Scientist: One leucine stands out in this site on bacterial cytidylate kinase: the starting 94-residue minibinder both leans on it and hydrogen-bonds to its backbone.

The target sequence is MQEKIITISRQCGSGGHSIGSELANRLDVPFYDKEIIEMAAKESGFHKEFIEEKGEHMNNSLLFNIARYASYGGRGRYEEYQPLQDQIYFAQVKIIKELAGKGPCVIVGRCADYVLRDRNDVLNVFIHADMAFKKKRCMERGQFSDEKADDMIRRRDKLRADHYQYYTDQKWGDSLNYHLCLDSGIFGIEKCVSMIEDASKGMGSPFWKQE

The binder starts as SKVLDFLYYLKPNMLFFFKKFVDDDEFISEIEKIMNEIIDIVEEMIENEGEDNKEEKKALIKKLKELIDLMEEYVDPDESAFATILNMMIEALQ

A model of the two together, with the target as the first chain:
Amino acid sequence: MQEKIITISRQCGSGGHSIGSELANRLDVPFYDKEIIEMAAKESGFHKEFIEEKGEHMNNSLLFNIARYASYGGRGRYEEYQPLQDQIYFAQVKIIKELAGKGPCVIVGRCADYVLRDRNDVLNVFIHADMAFKKKRCMERGQFSDEKADDMIRRRDKLRADHYQYYTDQKWGDSLNYHLCLDSGIFGIEKCVSMIEDASKGMGSPFWKQE
Amino acid sequence: SKVLDFLYYLKPNMLFFFKKFVDDDEFISEIEKIMNEIIDIVEEMIENEGEDNKEEKKALIKKLKELIDLMEEYVDPDESAFATILNMMIEALQ
């Protein structure tokens, strides 16, 4: 039985990061969240280029992008530009695919469900909860004040949803995008981890395609 | 300087991103204001080439942190490539 790659998308304050981290620990596999952006910066030379430029050296990928902008920005060939947002997104896509190629892992966010959509060894999960649970969790973890929590959760999830739709042309959180959608406010973190672990075991070809 | 060239590249890209995904003109205006202040500090550091820019570095770090704090109204900094870049700049200055 092949071990699985697990992608976790989640609402702000739903505990998806904690679920992903604990799941990776139980499965003894790598956990990737913030590290994907850091790896993209390092492997593409983005972070290294900035540090080395400060130390009087510059990596080709950052300098190359600046040179392309200077060459085309004021000269009327806009479709030849690749905005920094897109360059960062596609760097993350490359890193996600490389990490998935190294073996089983847990990846949080970054449109990883869409990025890895052509693989048959991926379990895509979406974590949600009601606003009361999300607010309480964010306040207990010191992320927002009570007065701001509702608005900030809504703003962050709206940006996540719009960003996801921009790159995938799919609705973020739509049950058709995921193999498993879990309400962490009802089940709690621990039960969600156990349910995802159970679902990841024994996955093979889709049931309807089995002989 | 190549740092200044990068900031002139970063500013319009950050504004383009937030204008695309955030419908809040006051927020966009404040992002631009802080970015302009960051650029002004770096320009001053370049003019003072060969001098100890200790106070300018402190001011720059403070403004970079203010920018990240402002962005947190709409984006989780652990999910934002722009916040990651800004944190990398802070680390390089320390």

How do they fit together?

Colleague: All the structures and outcomes here are computed, and none is measured. That leucine is the target's Leu84. Binder helices 1 and 4 cover it, along with target Phe46 and Phe50, while helix 3 and the acidic loop after it face a basic patch. Each step is compared with the baseline, the best design so far.

Scientist: What does Y9I do in helix 1?

Colleague: Predicted binding stays about the same, so the baseline stands. Tyr9 touches target Leu84 and hydrogen-bonds to Gln87, whereas isoleucine rests against Ala70. That hydrogen bond seems dispensable.

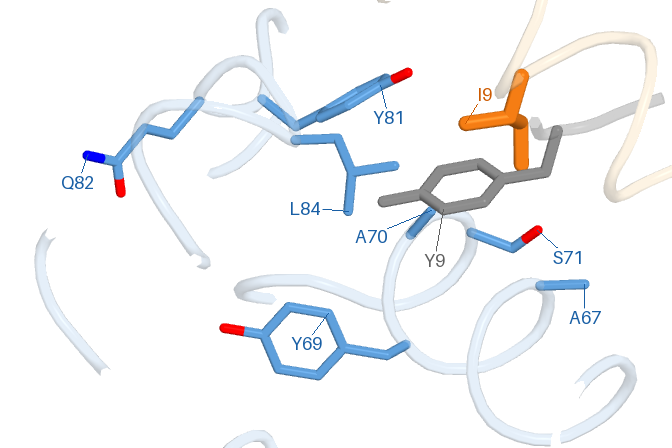
Y9I, with the old side chain in gray, the new in orange, and target residues including Ala70 and Leu84 in blue. The close-ups each come from a single predicted structure, whose polar contacts are dashed; some don't hold up in repeat predictions, and the text doesn't count them.

Scientist: And F21N, at the end of that helix?

Colleague: It is predicted to diminish binding. Phe21 lies against target Leu159, Asp162, His163 and Tyr166. Asparagine keeps only Leu159, and the binder shifts. A small polar group probably cannot cover that surface as a ring does.

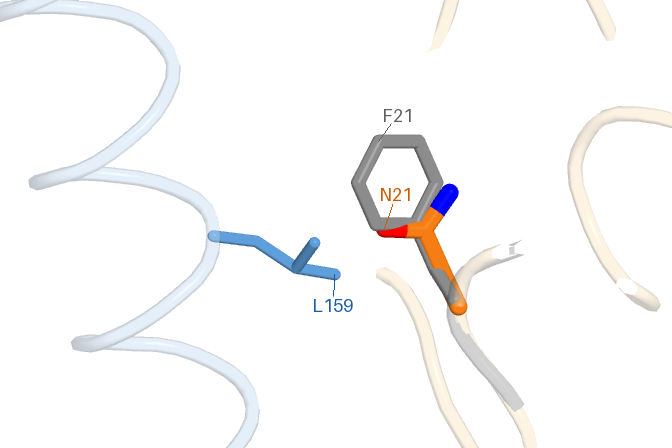
F21N beside target Leu159, with the old binder laid onto the new pose.

Scientist: What about F21L?

Colleague: This mutation is predicted to diminish binding sharply. The binder cannot be placed reliably, so no contacts explain why leucine fares worse than asparagine. Being hydrophobic is apparently not enough here.

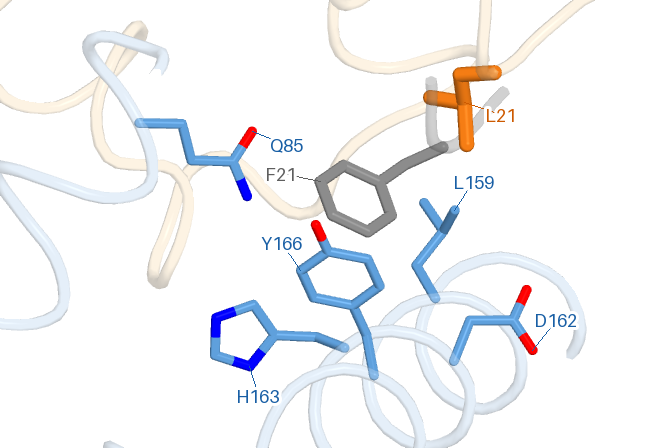
F21L with target Leu159, Asp162, His163 and Tyr166.

Scientist: And F21Y?

Colleague: Binding is expected to hold level, and Phe21 stays. Tyrosine retains target Leu159, Asp162 and His163, though it loses Tyr166. Together, these substitutions suggest that the position needs a flat aromatic ring.

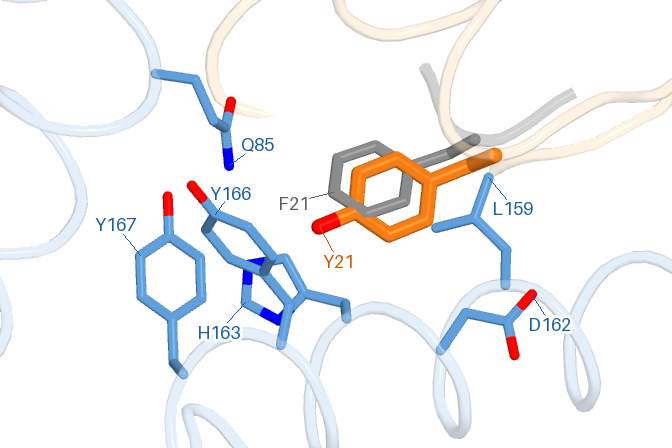
F21Y with target Leu159, Asp162, His163 and Tyr166.

Scientist: How does Y9M+D78E fare?

Colleague: The pair is predicted to diminish binding. Met9 touches target Ala70 and Leu84 but lacks the bond to Gln87. In the binder's loop, Asp78 forms a salt bridge with target Lys34; the longer glutamate loses it and sits near target Asp33, and the pose moves. Repulsion between the acids is plausible, but neither mutation is tested alone.

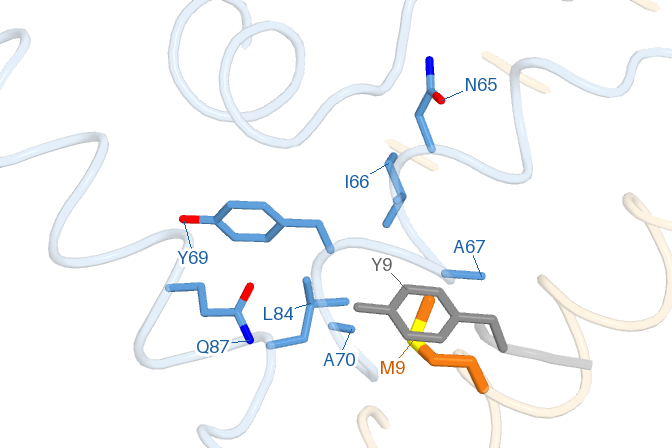
Y9M with target Ala70, Leu84 and Gln87.

Scientist: What happens with D78T?

Colleague: Computed binding is essentially unchanged, so Asp78 remains. Threonine trades the salt bridge for simple contact with target Lys34 and keeps the backbone hydrogen bond to Arg110. A negative charge therefore looks optional here.

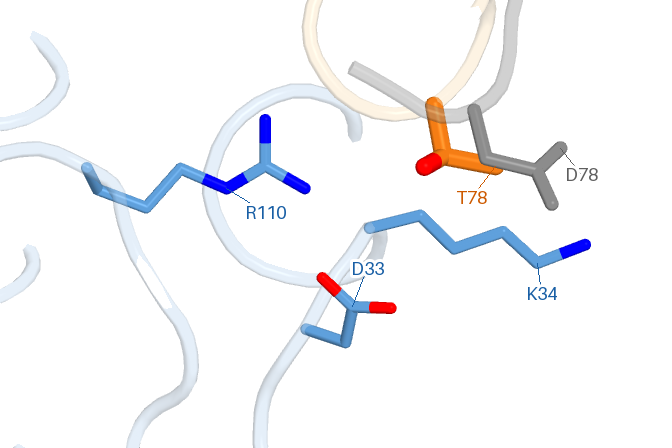
D78T with target Asp33, Lys34 and Arg110.

Scientist: And F6L+F17M, both in helix 1?

Colleague: Together they are predicted to diminish binding. Leu6 still meets target Phe46 and Phe50 but loses Leu62, while Met17 keeps target Gln85 and loses Leu159. Either loss of hydrophobic contact could be responsible.

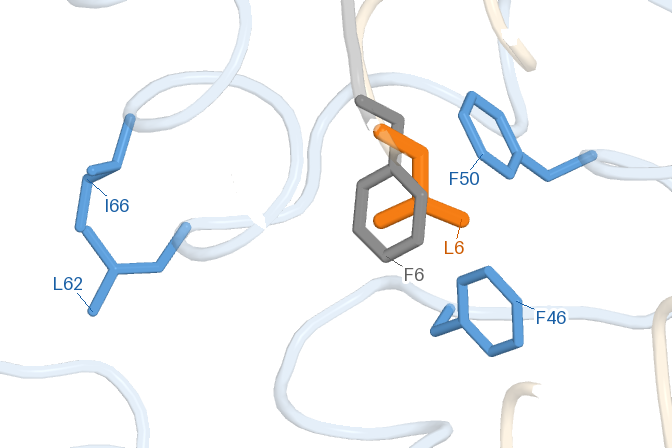
F6L with target Phe46, Phe50, Leu62 and Ile66.

Scientist: What does E73P do in helix 3?

Colleague: Proline there is predicted to diminish binding. A salt bridge to target Arg155 gives way to contact with Met152. The binder also shifts, its Phe6 leaving target Phe46 and its Phe17 leaving target Leu159. The cause may be the lost charge or proline's tendency to distort helices.

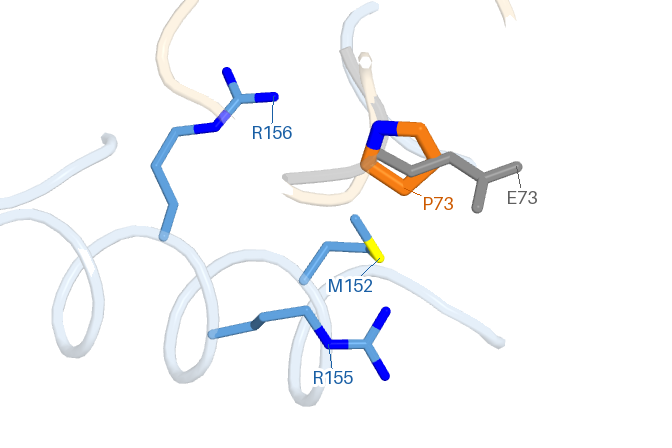
E73P with target Met152, Arg155 and Arg156.

Scientist: How about F17M+V22R?

Colleague: This step is predicted to diminish binding greatly, and no dependable arrangement emerges. In the baseline, Phe17 touches target Gln85 and Leu159, and Val22, in the loop after helix 1, only grazes Leu159. Losing a ring and adding a charge near that leucine might both hurt.

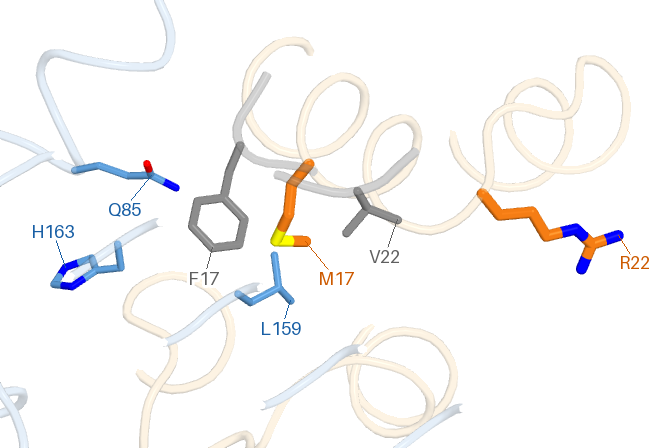
F17M+V22R with target Gln85, Leu159 and His163.

Scientist: And M88F, in helix 4?

Colleague: It makes little difference to predicted binding, so Met88 stays. Methionine reaches target Glu38, Ala41 and His47, and phenylalanine only His47, which suggests some tolerance.

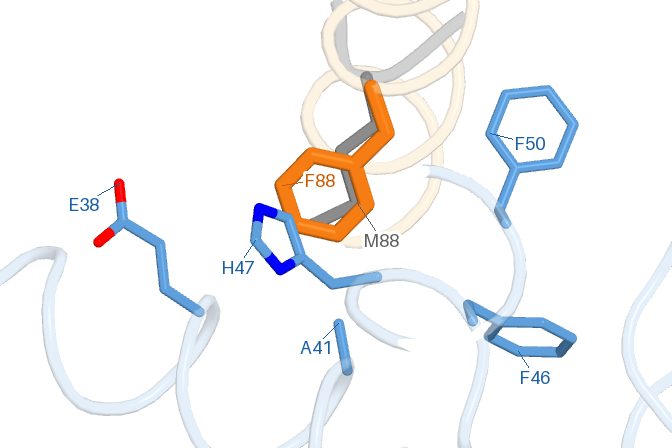
M88F with target Glu38, Ala41 and His47.

Scientist: What comes of F21I+M88W?

Colleague: Binding is predicted to diminish steeply. Tryptophan adds target Lys42 and Phe46 to methionine's contacts, but Ile21 keeps only target Leu159, and binder Lys20 stops leaning on target Tyr166. Earlier steps make the missing ring at 21 the likelier cause, though tryptophan may contribute.

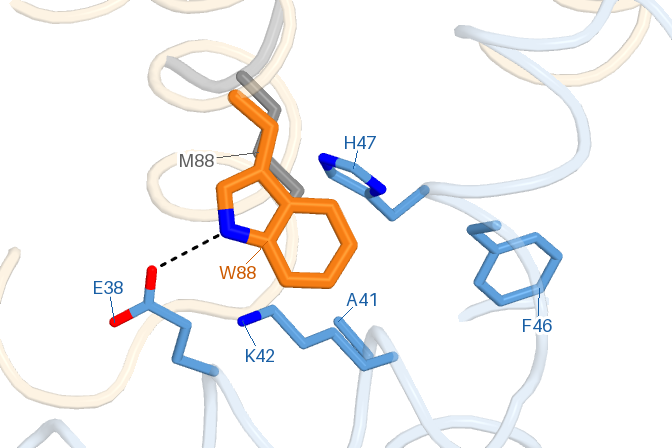
M88W with target Glu38, Ala41, Lys42, Phe46 and His47.

Scientist: And E72Q+D76Y?

Colleague: These mutations are predicted to diminish binding severely, leaving the binder's placement uncertain. In the baseline, Glu72 of helix 3 makes a backbone hydrogen bond to target Arg156, and the loop's Asp76 brushes target Arg156 and Arg160. Removing acids beside these arginines may spoil the charge match, or tyrosine may be too bulky.

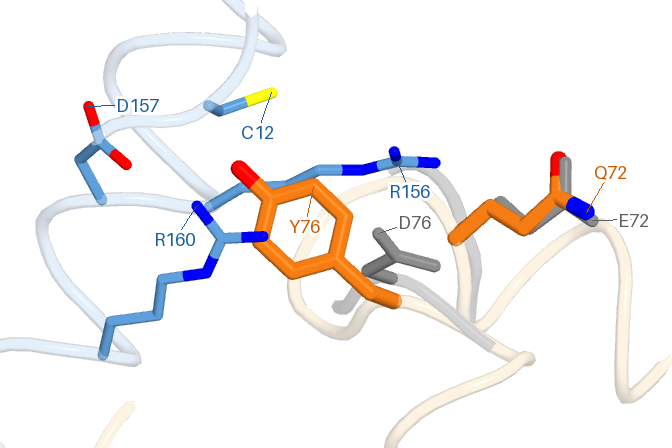
E72Q+D76Y laid onto the earlier design's pose, with target Arg156, Asp157 and Arg160.

Scientist: What does V3R do, early in helix 1?

Colleague: It is predicted to boost binding and becomes the baseline. Valine touches only target Phe50. Arginine keeps that contact, hydrogen-bonds to the backbones of Phe50 and Ile51, and forms a salt bridge with Glu53. Its long stem probably replaces valine's packing while its charged tip reaches polar partners. Elsewhere, binder Val75 gains target Leu159 and binder Ile85 gains Leu84, while binder Glu79 loses its backbone bond to target Arg110 and binder Ala92 leaves Phe50.

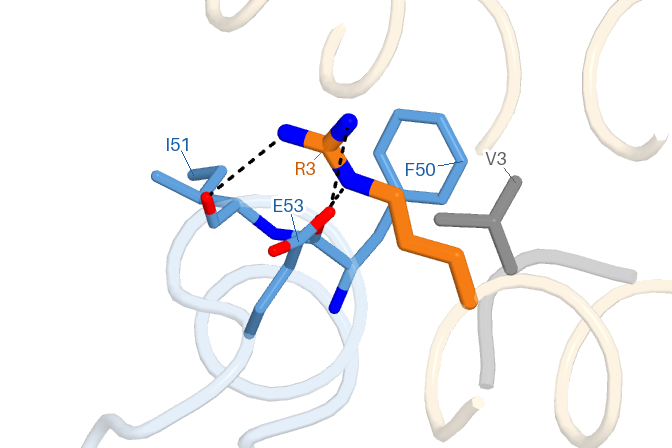
V3R with target Phe50, Ile51 and Glu53.

Scientist: How does L10F+F17Y fare on that baseline?

Colleague: The pair is predicted to boost binding, and both helix 1 mutations carry forward. Leu10 hardly reaches target Leu84, whereas Phe10 settles against it. Tyr17 keeps target Gln85 and Leu159, and binder Phe21 loses target His163. Fuller coverage of Leu84 may explain the gain, but the credit cannot be divided.

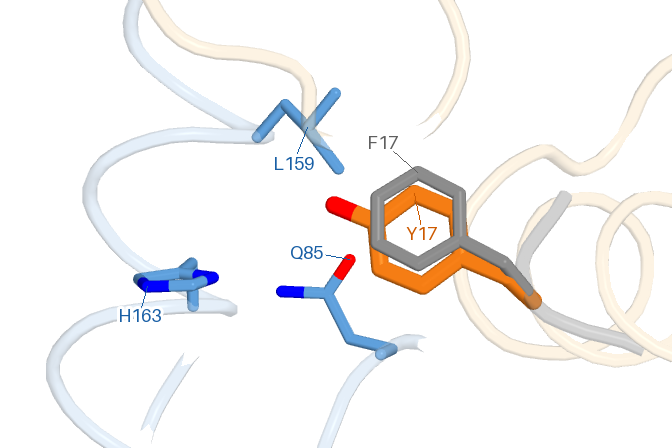
F17Y with target Gln85, Leu159 and His163.

Scientist: And M88I+A92K, in helix 4?

Colleague: That combination is predicted to diminish binding markedly, so the baseline stands. There, Met88 now touches target Ala41, Lys42 and Phe46, and Ala92 touches target Phe50 and Ile51. Ile88 meets Lys42 and His47 instead, and Lys92 keeps only Ile51. Both positions lose a target phenylalanine, perhaps because branched isoleucine and long, charged lysine fit this surface poorly.

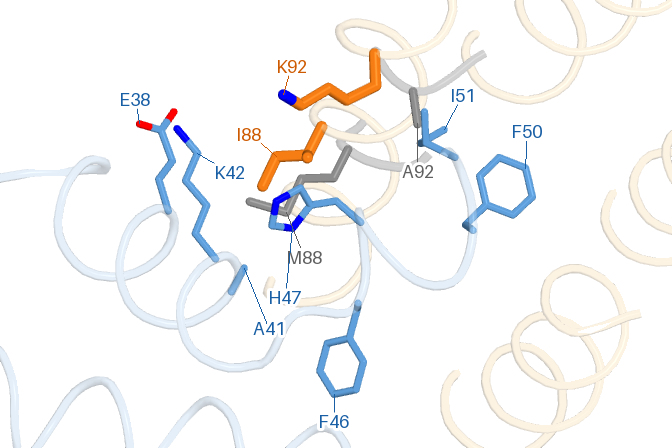
M88I+A92K with target Lys42, Phe46, His47, Phe50 and Ile51.

Scientist: What about N13S+E79N?

Colleague: It is predicted to diminish binding by a wide margin and is not kept. In helix 1, the shorter serine still touches target Leu84 but loses Asn13's hydrogen bond to its backbone. In the loop, Asn79 hydrogen-bonds to target Arg110 in place of Glu79's salt bridges with Arg10 and Arg160. Either loss could matter.

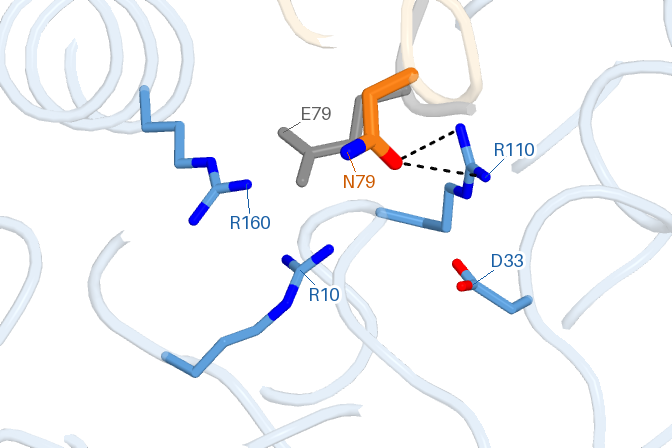
E79N with target Arg10, Arg110 and Arg160.

Scientist: Which design comes out best overall?

Colleague: V3R+L10F+F17Y, which is predicted to boost binding greatly over the start and has a confidently modelled interface.

Its sequence is SKRLDFLYYFKPNMLFYFKKFVDDDEFISEIEKIMNEIIDIVEEMIENEGEDNKEEKKALIKKLKELIDLMEEYVDPDESAFATILNMMIEALQ

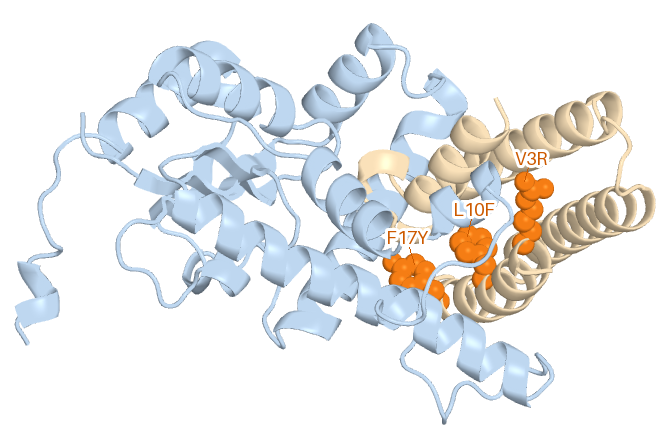
The final complex, with the target pale blue, the binder pale orange and the V3R+L10F+F17Y side chains as orange spheres.

Scientist: So what does this target want from a binder?

Colleague: The predictions favor an aromatic face on helix 1, most clearly phenylalanine or tyrosine at 21, and an arginine at 3 that reaches target Phe50 and Glu53. Paired mutations also point, less firmly, to Phe6 against target Phe46 and Phe50, Phe10 and Asn13 at target Leu84, and Tyr17 over target Leu159.

Opposite the target's arginines, they favor keeping the binder's acids at 72, 73, 76 and 79, though no step isolates their charge. Position 78 accepts aspartate or threonine, and helix 4 suits methionine or phenylalanine at 88 with alanine at 92. They argue against nonaromatic residues at 21 and proline at 73 and, more tentatively, against methionine at 17, glutamate at 78, and isoleucine at 88 combined with lysine at 92.